Target: restriction endonuclease type IV Mrr domain-containing protein, from Actinomycetes.

Target sequence: MWAARYASAAWDLPLGDVGPDVVNDRASRAQHEIDVMALGAGGRRGDVHAPIAMLGEAKSTNDLRTTSVLARLERIRAVLLARGLDAGSALLVLFSRAGFTADLVTAAAERDEVRLVDLDVLYDAAR

Starting binder: MSFEKAMKTLKEILSGEIKDIEIVMAFLLGLMANKEILDRIMKDEEFKKMPEPVQKMFKNLKK

The two are predicted to dock like this:
Amino acid sequence: MWAARYASAAWDLPLGDVGPDVVNDRASRAQHEIDVMALGAGGRRGDVHAPIAMLGEAKSTNDLRTTSVLARLERIRAVLLARGLDAGSALLVLFSRAGFTADLVTAAAERDEVRLVDLDVLYDAAR
Amino acid sequence: MSFEKAMKTLKEILSGEIKDIEIVMAFLLGLMANKEILDRIMKDEEFKKMPEPVQKMFKNLKK
Repeated sequence: MWAARYASAAWDLPLGDVGPDVVNDRASRAQHEIDVMALGAGGRRGDVHAPIAMLGEAKSTNDLRTTSVLARLERIRAVLLARGLDAGSALLVLFSRAGFTADLVTAAAERDEVRLVDLDVLYDAAR
Repeated sequence: MSFEKAMKTLKEILSGEIKDIEIVMAFLLGLMANKEILDRIMKDEEFKKMPEPVQKMFKNLKK
């Protein structure tokens, strides 16, 4: 079940509903949990026409991110596209405080839609 | 989100007044969704005085 995030309303962001979701992959008979599914401006949970603006991994930010997380996000996007949802322009966002492996950094540099977000620099700067 | 609100929030994050990691991530998601505000922040003279790792991270948000 989707829930609107406080921050999108508080900052008047150009996003609709933001929150976790579960994506059913009928072909593999599996469910995929996604930490962040952000809809485009005005998008509401349940609106199959709403653009999906972002898919992201945001839990366990103390984990080192590897290419397996990127592959998982790509698989989720592919399932959404196969179901006719508007996920083709979604950004794939990975947050980490522990960093990213070199092969993930290389893979992201080749892809315009991938964002690697190092949270540690914000907290170190606050010192 | 206005430019003034975004800069205030960034300063509060850097000062430690905002520490909640979910709030910080939501703010960064919002900036990635609003390239005009992100561009304006990156041209701002106060931002250019911030630590270089912060400036580099913002370049990655825009990519």

All structures and outcomes here are computed; binding was never measured, so "better" and "worse" refer to predictions only.

## Step 1: L14I, D20L, A33K, K62D

Together, these four swaps underperformed the starting design in silico, and none was kept. Leu14, on the binder's first helix, had rested against the target's Leu122. Ile14 shifted to Ala125 while keeping the backbone hydrogen bond to Ala126. On helix 2, Ala33 had sat against Pro14 and Leu15 in a target loop; Lys33 lay instead along Ala53, Met54 and Leu91. A long, charged side chain probably suits that greasy surface poorly. Leu20 and Asp62 made no steady contact, and their effects can't be separated from the rest.

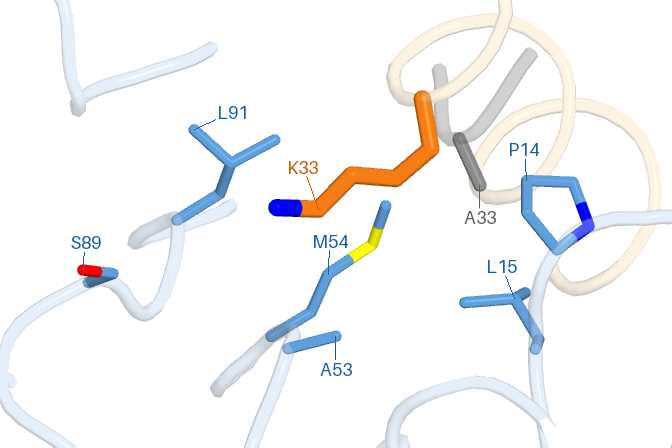
Close-up of A33K, with the old side chain gray, the new one orange and target residues including Pro14, Leu15, Met54 and Leu91 blue. Dashes in these pictures mark polar contacts in a single prediction; the text counts only contacts that most of the models share.

## Step 2: A26N, M32L

This pair, both on helix 2, came out ahead in the prediction and became the running best. Met32 had touched the target's strand residues Val93 and Arg115; Leu32 kept both and added Met54. Ala26 had made only light contacts around Trp11, whereas Asn26 settled against Trp2. Leucine's nonpolar side chain plausibly suits Met54 and Val93. Still, contacts by the binder's Ile23, Leu29 and Val54 were lost, so the gain is only partly explained, and the two swaps can't be ranked against each other.

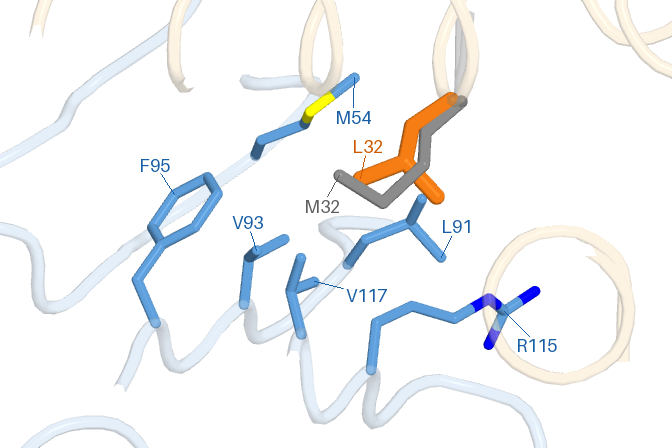
Close-up of M32L beside the target's Met54, Val93 and Arg115.

## Step 3: T9L, M25W, A33V, P53L

The calculation strongly disfavored this set, and the running best stood. In it, Met25 on helix 2 nestled among the target's Ala58, Phe95 and Leu119, Ala33 met Pro14 and Leu15, and Pro53 on helix 5 met Val121. Thr9 only grazed Trp11. The variant could not be placed reliably on the target, so its new contacts can't be read. One inference is that tryptophan is too bulky for the space Met25 filled, but any of the four may have contributed.

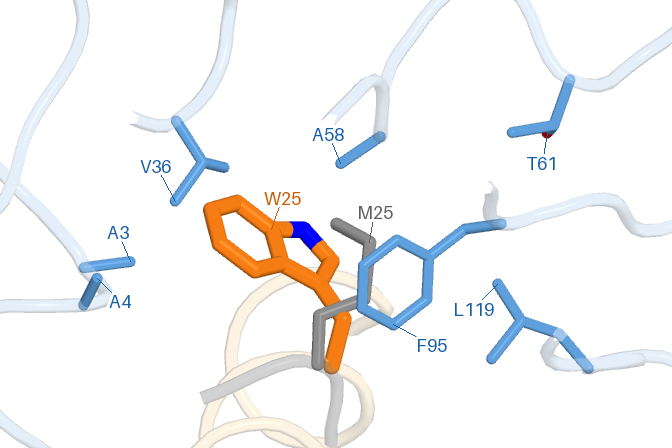
Close-up of M25W near the target's Ala58, Phe95 and Leu119.

## Step 4: I21L, L32V

The two helix 2 swaps were predicted to be damaging, and neither was carried forward. Ile21 had touched the target's Thr61, Arg97 and Leu119; Leu21 kept only Leu119 and picked up Tyr123. Val32 held on to Met54 but lost Val93 and Arg115. Valine is shorter than leucine, which may be why it covered less of the strand surface. How much each swap cost is unknown.

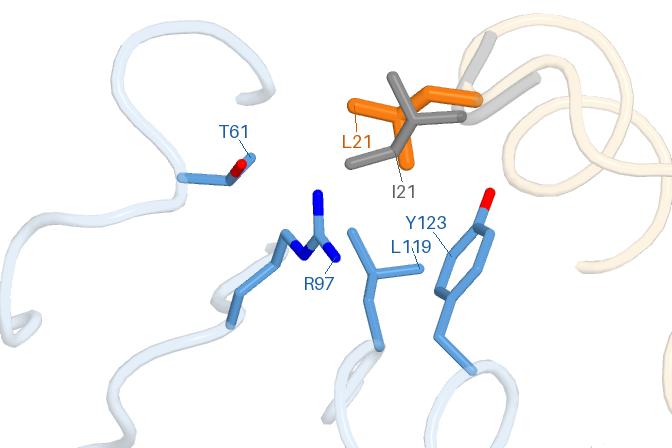
Close-up of I21L near the target's Thr61, Arg97, Leu119 and Tyr123.

## Step 5: D20I, F27Y

Compared with the running best, this pair was predicted to destabilize the complex, and it was dropped. Position 20, in the loop before helix 2, brushed the target's Tyr123 with either residue. Phe27, on helix 2, lightly touched Trp11, and Tyr27 lost even that. The added hydroxyl may be unwelcome beside Trp11. Ile23 and Leu29 gained contacts with Trp11 and Met54, yet these did not rescue the prediction.

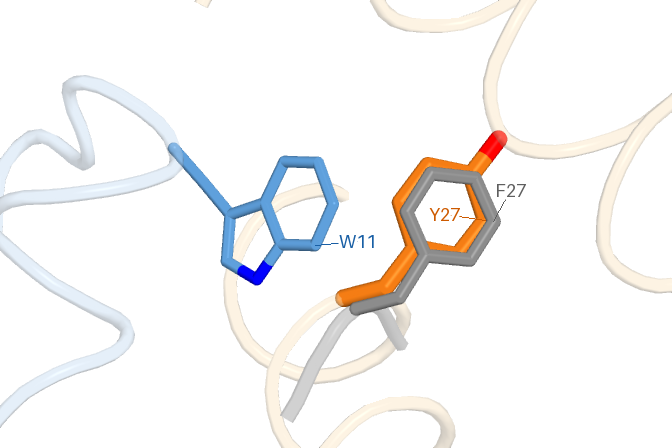
Close-up of F27Y beside the target's Trp11.

## Step 6: K5M, K19T, I21E, V24I

As a group, these four swaps were favored by the calculation, and all were carried into a new running best. Met5, on helix 1, gained a contact with the target's Trp11 that Lys5 had lacked. Thr19 kept the loop's backbone hydrogen bond to Tyr123, which does not depend on the side chain. Glu21 hydrogen-bonded to Ser60, formed a salt bridge with Arg97 and stayed against Leu119. Ile24 pressed more firmly on Tyr123 than Val24 had. Opposite charges at Glu21 and Arg97 offer one likely reason, though no single swap can claim the gain.

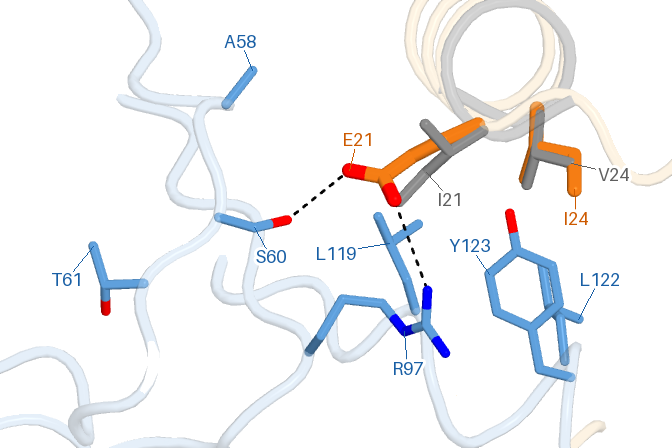
Close-up of I21E and V24I near the target's Ser60, Arg97, Leu119 and Tyr123.

## Step 7: I18V, E22S, F27M, V54N

This combination was predicted to be highly damaging, and the running best was unchanged. Val54, on helix 5, had rested on the target's Leu122; Asn54 made only a faint contact with Val121. Ser22 and Met27 loosened the helix 2 contacts with Trp2 and Trp11, while position 18 touched nothing steadily before or after. The backbone hydrogen bond from Thr19 to Tyr123 also disappeared. A polar amide is probably a poor match for Leu122, but the four effects are entangled.

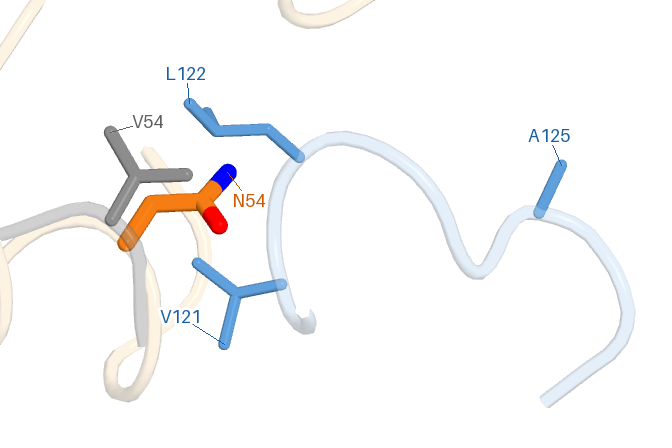
Close-up of V54N near the target's Val121 and Leu122.

## Step 8: D20E, E21V, L29R, L32F

Far behind the running best in the prediction, this set was discarded even though it gained contacts. On helix 2, Arg29 reached the target's Val18 and formed a salt bridge with Asp35, while Phe32 spread over Met54, Leu91, Val93, Arg115 and Val117. Against that, Val21 gave up the hydrogen bond to Ser60 and the salt bridge with Arg97, and Met1 lost its backbone hydrogen bond with Trp11. Glu20 changed little. Losing the charge opposite Arg97 may have hurt, but the contacts don't account for so large a drop.

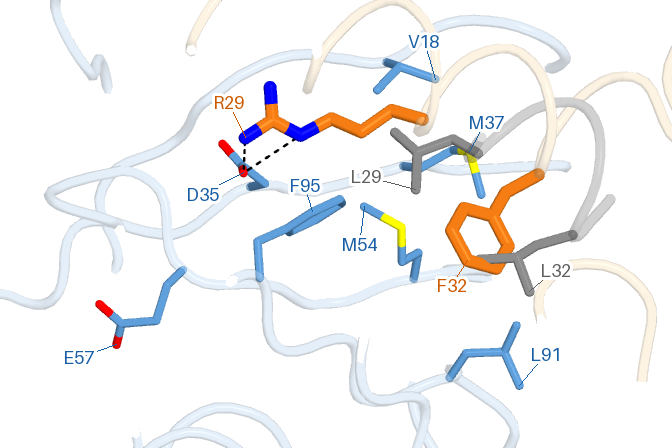
Close-up of L29R and L32F among the target's Val18, Asp35, Met54, Leu91 and Phe95.

## Step 9: M1E, E22R, L28A, K63M

These swaps, spread from one end of the binder to the other, underperformed badly in silico and were not kept. Met1 had paired its backbone with the target's Trp11 and Asp12 and covered Trp11 and Leu13; Glu1 held nothing steadily. Arg22 lost Trp2, Ala28 only skimmed Phe95 where Leu28 had also covered Leu122, and Met63 loosened the end loop's contact with Arg115. Other binder residues moved onto Trp11 without making up the difference. The loss of nonpolar surface at positions 1 and 28 is a plausible cause, not an isolated one.

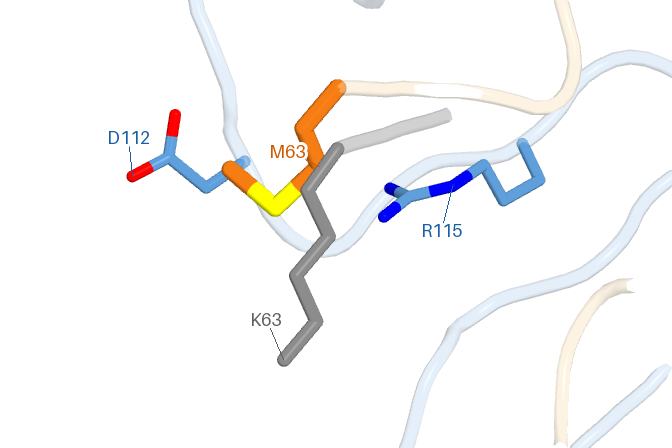
Close-up of K63M near the target's Asp112 and Arg115.

## Step 10: L29M, K63R

This pair was predicted to be tolerated, scoring level with the running best, which was retained. Leu29 had covered the target's Met54 and Phe95; Met29 kept both and added Trp2 and Val36. Arg63 hydrogen-bonded to the backbone of Ala108, Ala109 and Arg111 and formed a salt bridge with Asp112, but sat close to the like-charged Arg115. That repulsion may have offset some of the attraction. Glu21 also traded its salt bridge with Arg97 for contacts with Thr61.

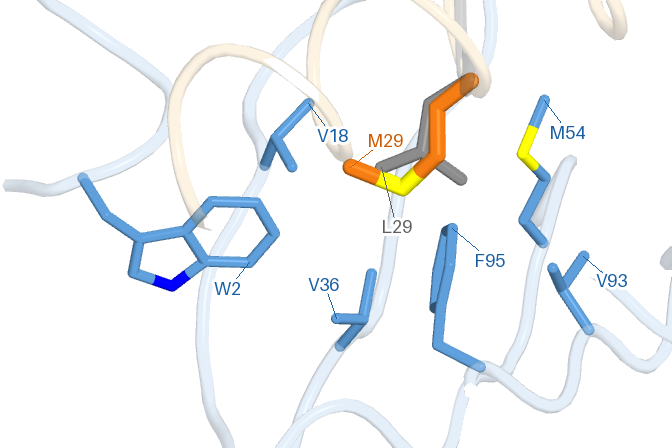
Close-up of L29M near the target's Trp2, Val36, Met54 and Phe95.

## Step 11: D20R, E21Y, E22S, L29I

The complex was predicted to be strongly destabilized by this set, so nothing was carried forward. Tyr21 hydrogen-bonded to the backbone of the target's Ala58 and lay against Ser60, Arg97 and Leu119, but the salt bridge with Arg97 was gone. Ser22 loosened its hold on Trp2, and Ile29 swapped Phe95 for Val36 while keeping Met54. Arg20 touched Tyr123 as faintly as Asp20 had. Tyrosine lacks glutamate's negative charge, a possible part of the loss.

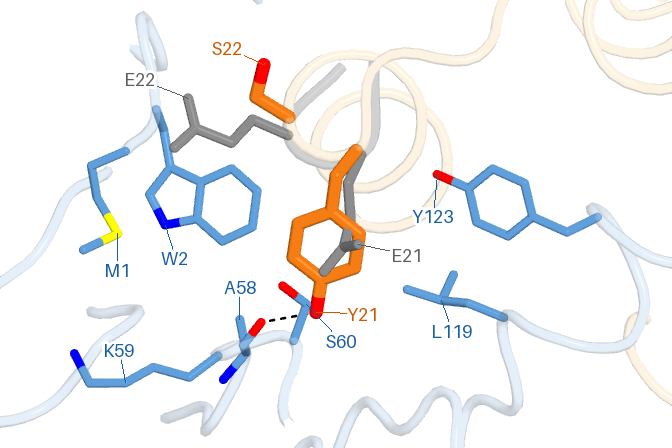
Close-up of E21Y and E22S near the target's Trp2, Ala58, Ser60 and Leu119.

## Step 12: E21F, P51G

Swapping Glu21 on helix 2 and Pro51 in a loop came out behind in the prediction, and the running best held. Phe21 touched the target's Ala58 and Leu119 but could not replace the hydrogen bond to Ser60 or the salt bridge with Arg97. Gly51 lost Pro51's slight contact with Ala125. Elsewhere, new contacts on Leu122, Trp2 and Val36 accompanied losses at Trp11, Leu119 and Leu122. An uncharged ring near Arg97 is one candidate explanation; the glycine is another.

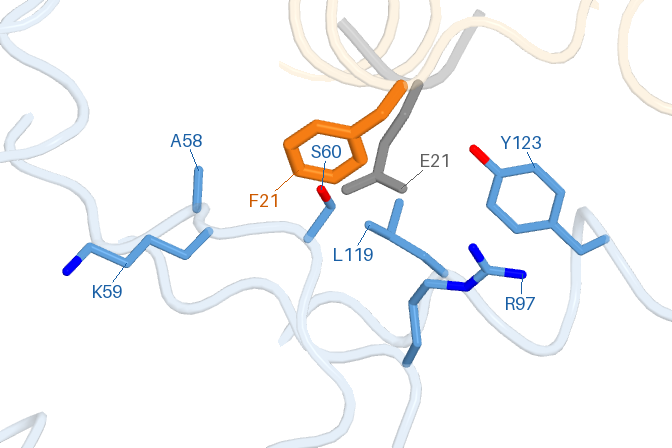
Close-up of E21F near the target's Ala58, Ser60, Arg97 and Leu119.

## Step 13: S2M, L29T

Both swaps were set aside after the pair was predicted to be damaging relative to the running best. Met2, in the binder's opening loop, landed on the target's Asp12, while neighboring Met1 lost its backbone hydrogen bonds with Trp11 and Asp12 and its packing against Trp11. On helix 2, Thr29 kept Met54 but let go of Phe95. Threonine is smaller and more polar than leucine, which probably suits this greasy patch less well.

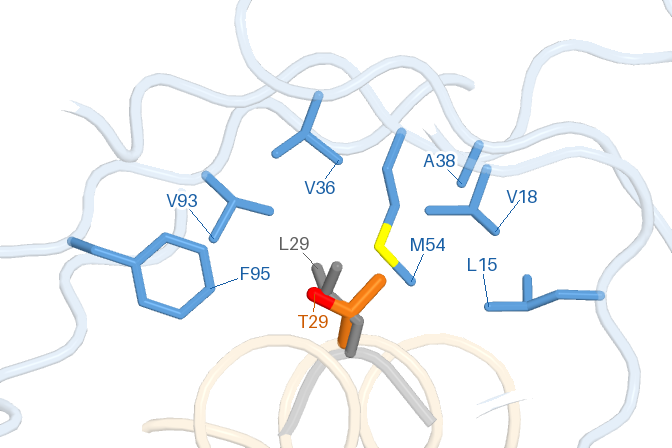
Close-up of L29T among the target's Val36, Met54, Val93 and Phe95.

## Step 14: E21L, L29N

With both helix 2 positions changed, the variant fell far short of the running best in silico and was rejected. Leu21 made only light contacts where Glu21 had bonded with the target's Ser60 and Arg97. Asn29 still touched Met54 and Phe95, so contact alone doesn't explain the result. Its polar amide may be poorly suited to those nonpolar neighbors. Val54 also lost Leu122.

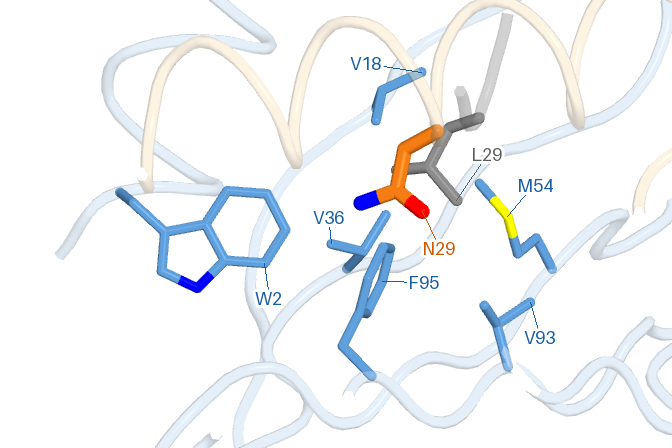
Close-up of L29N among the target's Val36, Met54, Val93 and Phe95.

## Step 15: M1H, M57A

This pair was heavily disfavored by the calculation, leaving the running best in place. His1 lost the backbone hydrogen bonds with the target's Trp11 and Asp12, along with the packing on Trp11 and Leu13. On helix 5, Met57 had covered Val121 and Leu122; Ala57 only skimmed Val121. Alanine's small side chain likely leaves that greasy surface underfilled. Ser2 moved onto Trp11, but Thr9 left it.

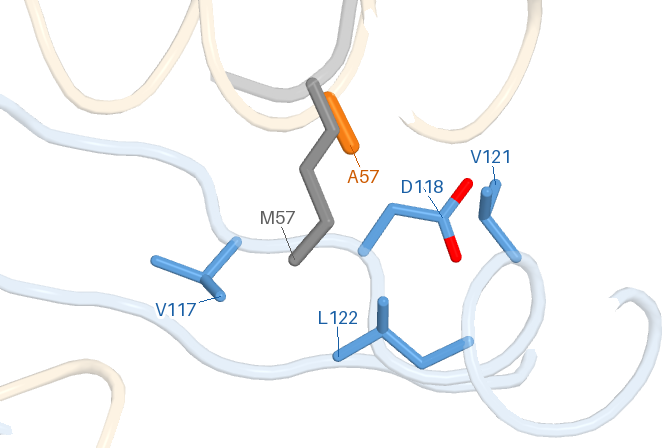
Close-up of M57A near the target's Val121 and Leu122.

## Step 16: L14T, L32T

The two threonines were predicted to be severely damaging, and neither was kept. Leu14 on helix 1 had lightly touched the target's Leu122, Ala125 and Ala126, while Leu32 on helix 2 sat firmly against Met54, Val93 and Arg115. The variant's position on the target was too uncertain for its contacts to be read. Threonine is shorter and more polar than leucine, which may weaken both sites.

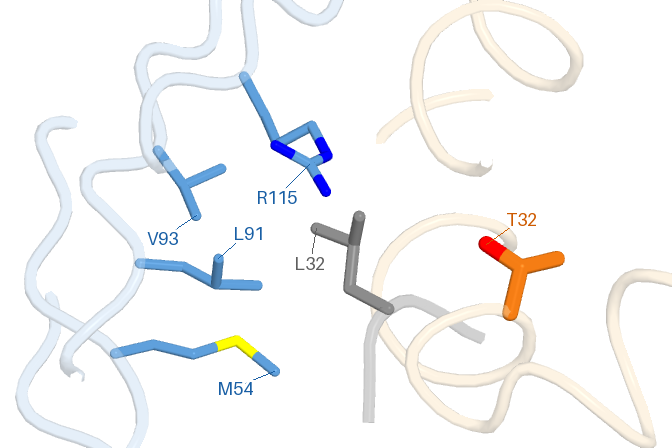
Close-up of L32T, laid onto the earlier design's pose, near the target's Met54, Val93 and Arg115.

## Step 17: M25I, P53S

This pair was predicted to be advantageous and replaced the running best. Ile25, on helix 2, kept all of Met25's neighbors on the target: Ala58, Phe95 and Leu119. Ser53, on helix 5, touched Val121 as lightly as Pro53 had. Asn26 gained a contact with Ala4. Isoleucine is nonpolar, as this pocket seems to prefer, but so was methionine, and the contacts say little about why the prediction improved.

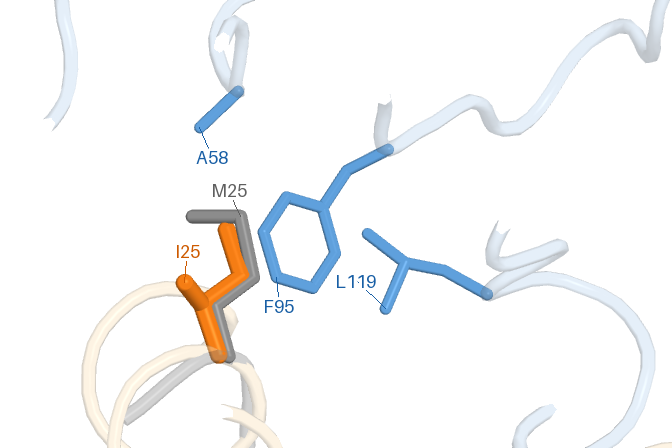
Close-up of M25I among the target's Ala58, Phe95 and Leu119.

## Overall best

The design from step 17 is the overall best, predicted to be far better than the start. It carries K5M, K19T, I21E, V24I, M25I, A26N, M32L and P53S.

Final binder: MSFEMAMKTLKEILSGEITDEEIIINFLLGLLANKEILDRIMKDEEFKKMPESVQKMFKNLKK

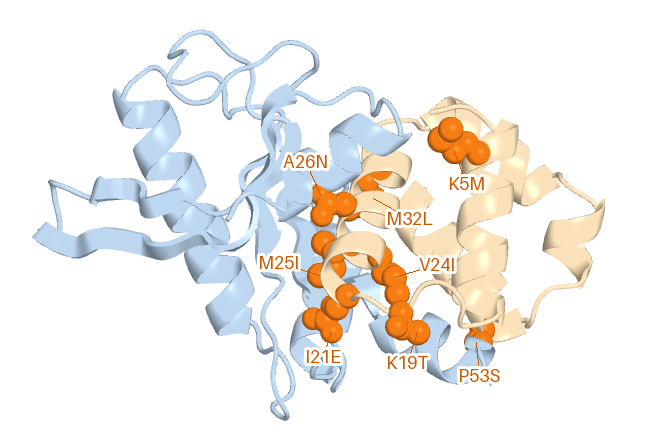
The whole final complex, with the target pale blue, the binder pale orange and the side chains that differ from the start shown as orange spheres.

## What this target wants from a binder

The predictions favor a mostly nonpolar helix 2 laid across the target's strands. Position 32 wants leucine, against Met54, Val93 and Arg115; valine, threonine and phenylalanine all appeared in losing sets. Position 29 accepts leucine or methionine, while smaller, polar or charged replacements coincided with losses, as did isoleucine. Position 25 suits a medium-sized nonpolar side chain, and tryptophan is best avoided. Position 33 is safest as alanine, and position 27 as phenylalanine.

Around this core, Met1 and Met5 cover Trp11, and Met1's backbone bonds are worth protecting. Val54 and Met57 supply nonpolar contacts to Val121 and Leu122. Lys63 reaches backbone at the far edge; arginine looked tolerable there, methionine doubtful.

Glutamate at position 21 is favored over every nonpolar or aromatic residue tried, but the reason is less certain: in the final model it touches Leu119 without the earlier salt bridge to Arg97. Every step combined swaps, so these are patterns across sets, not proven effects of single residues.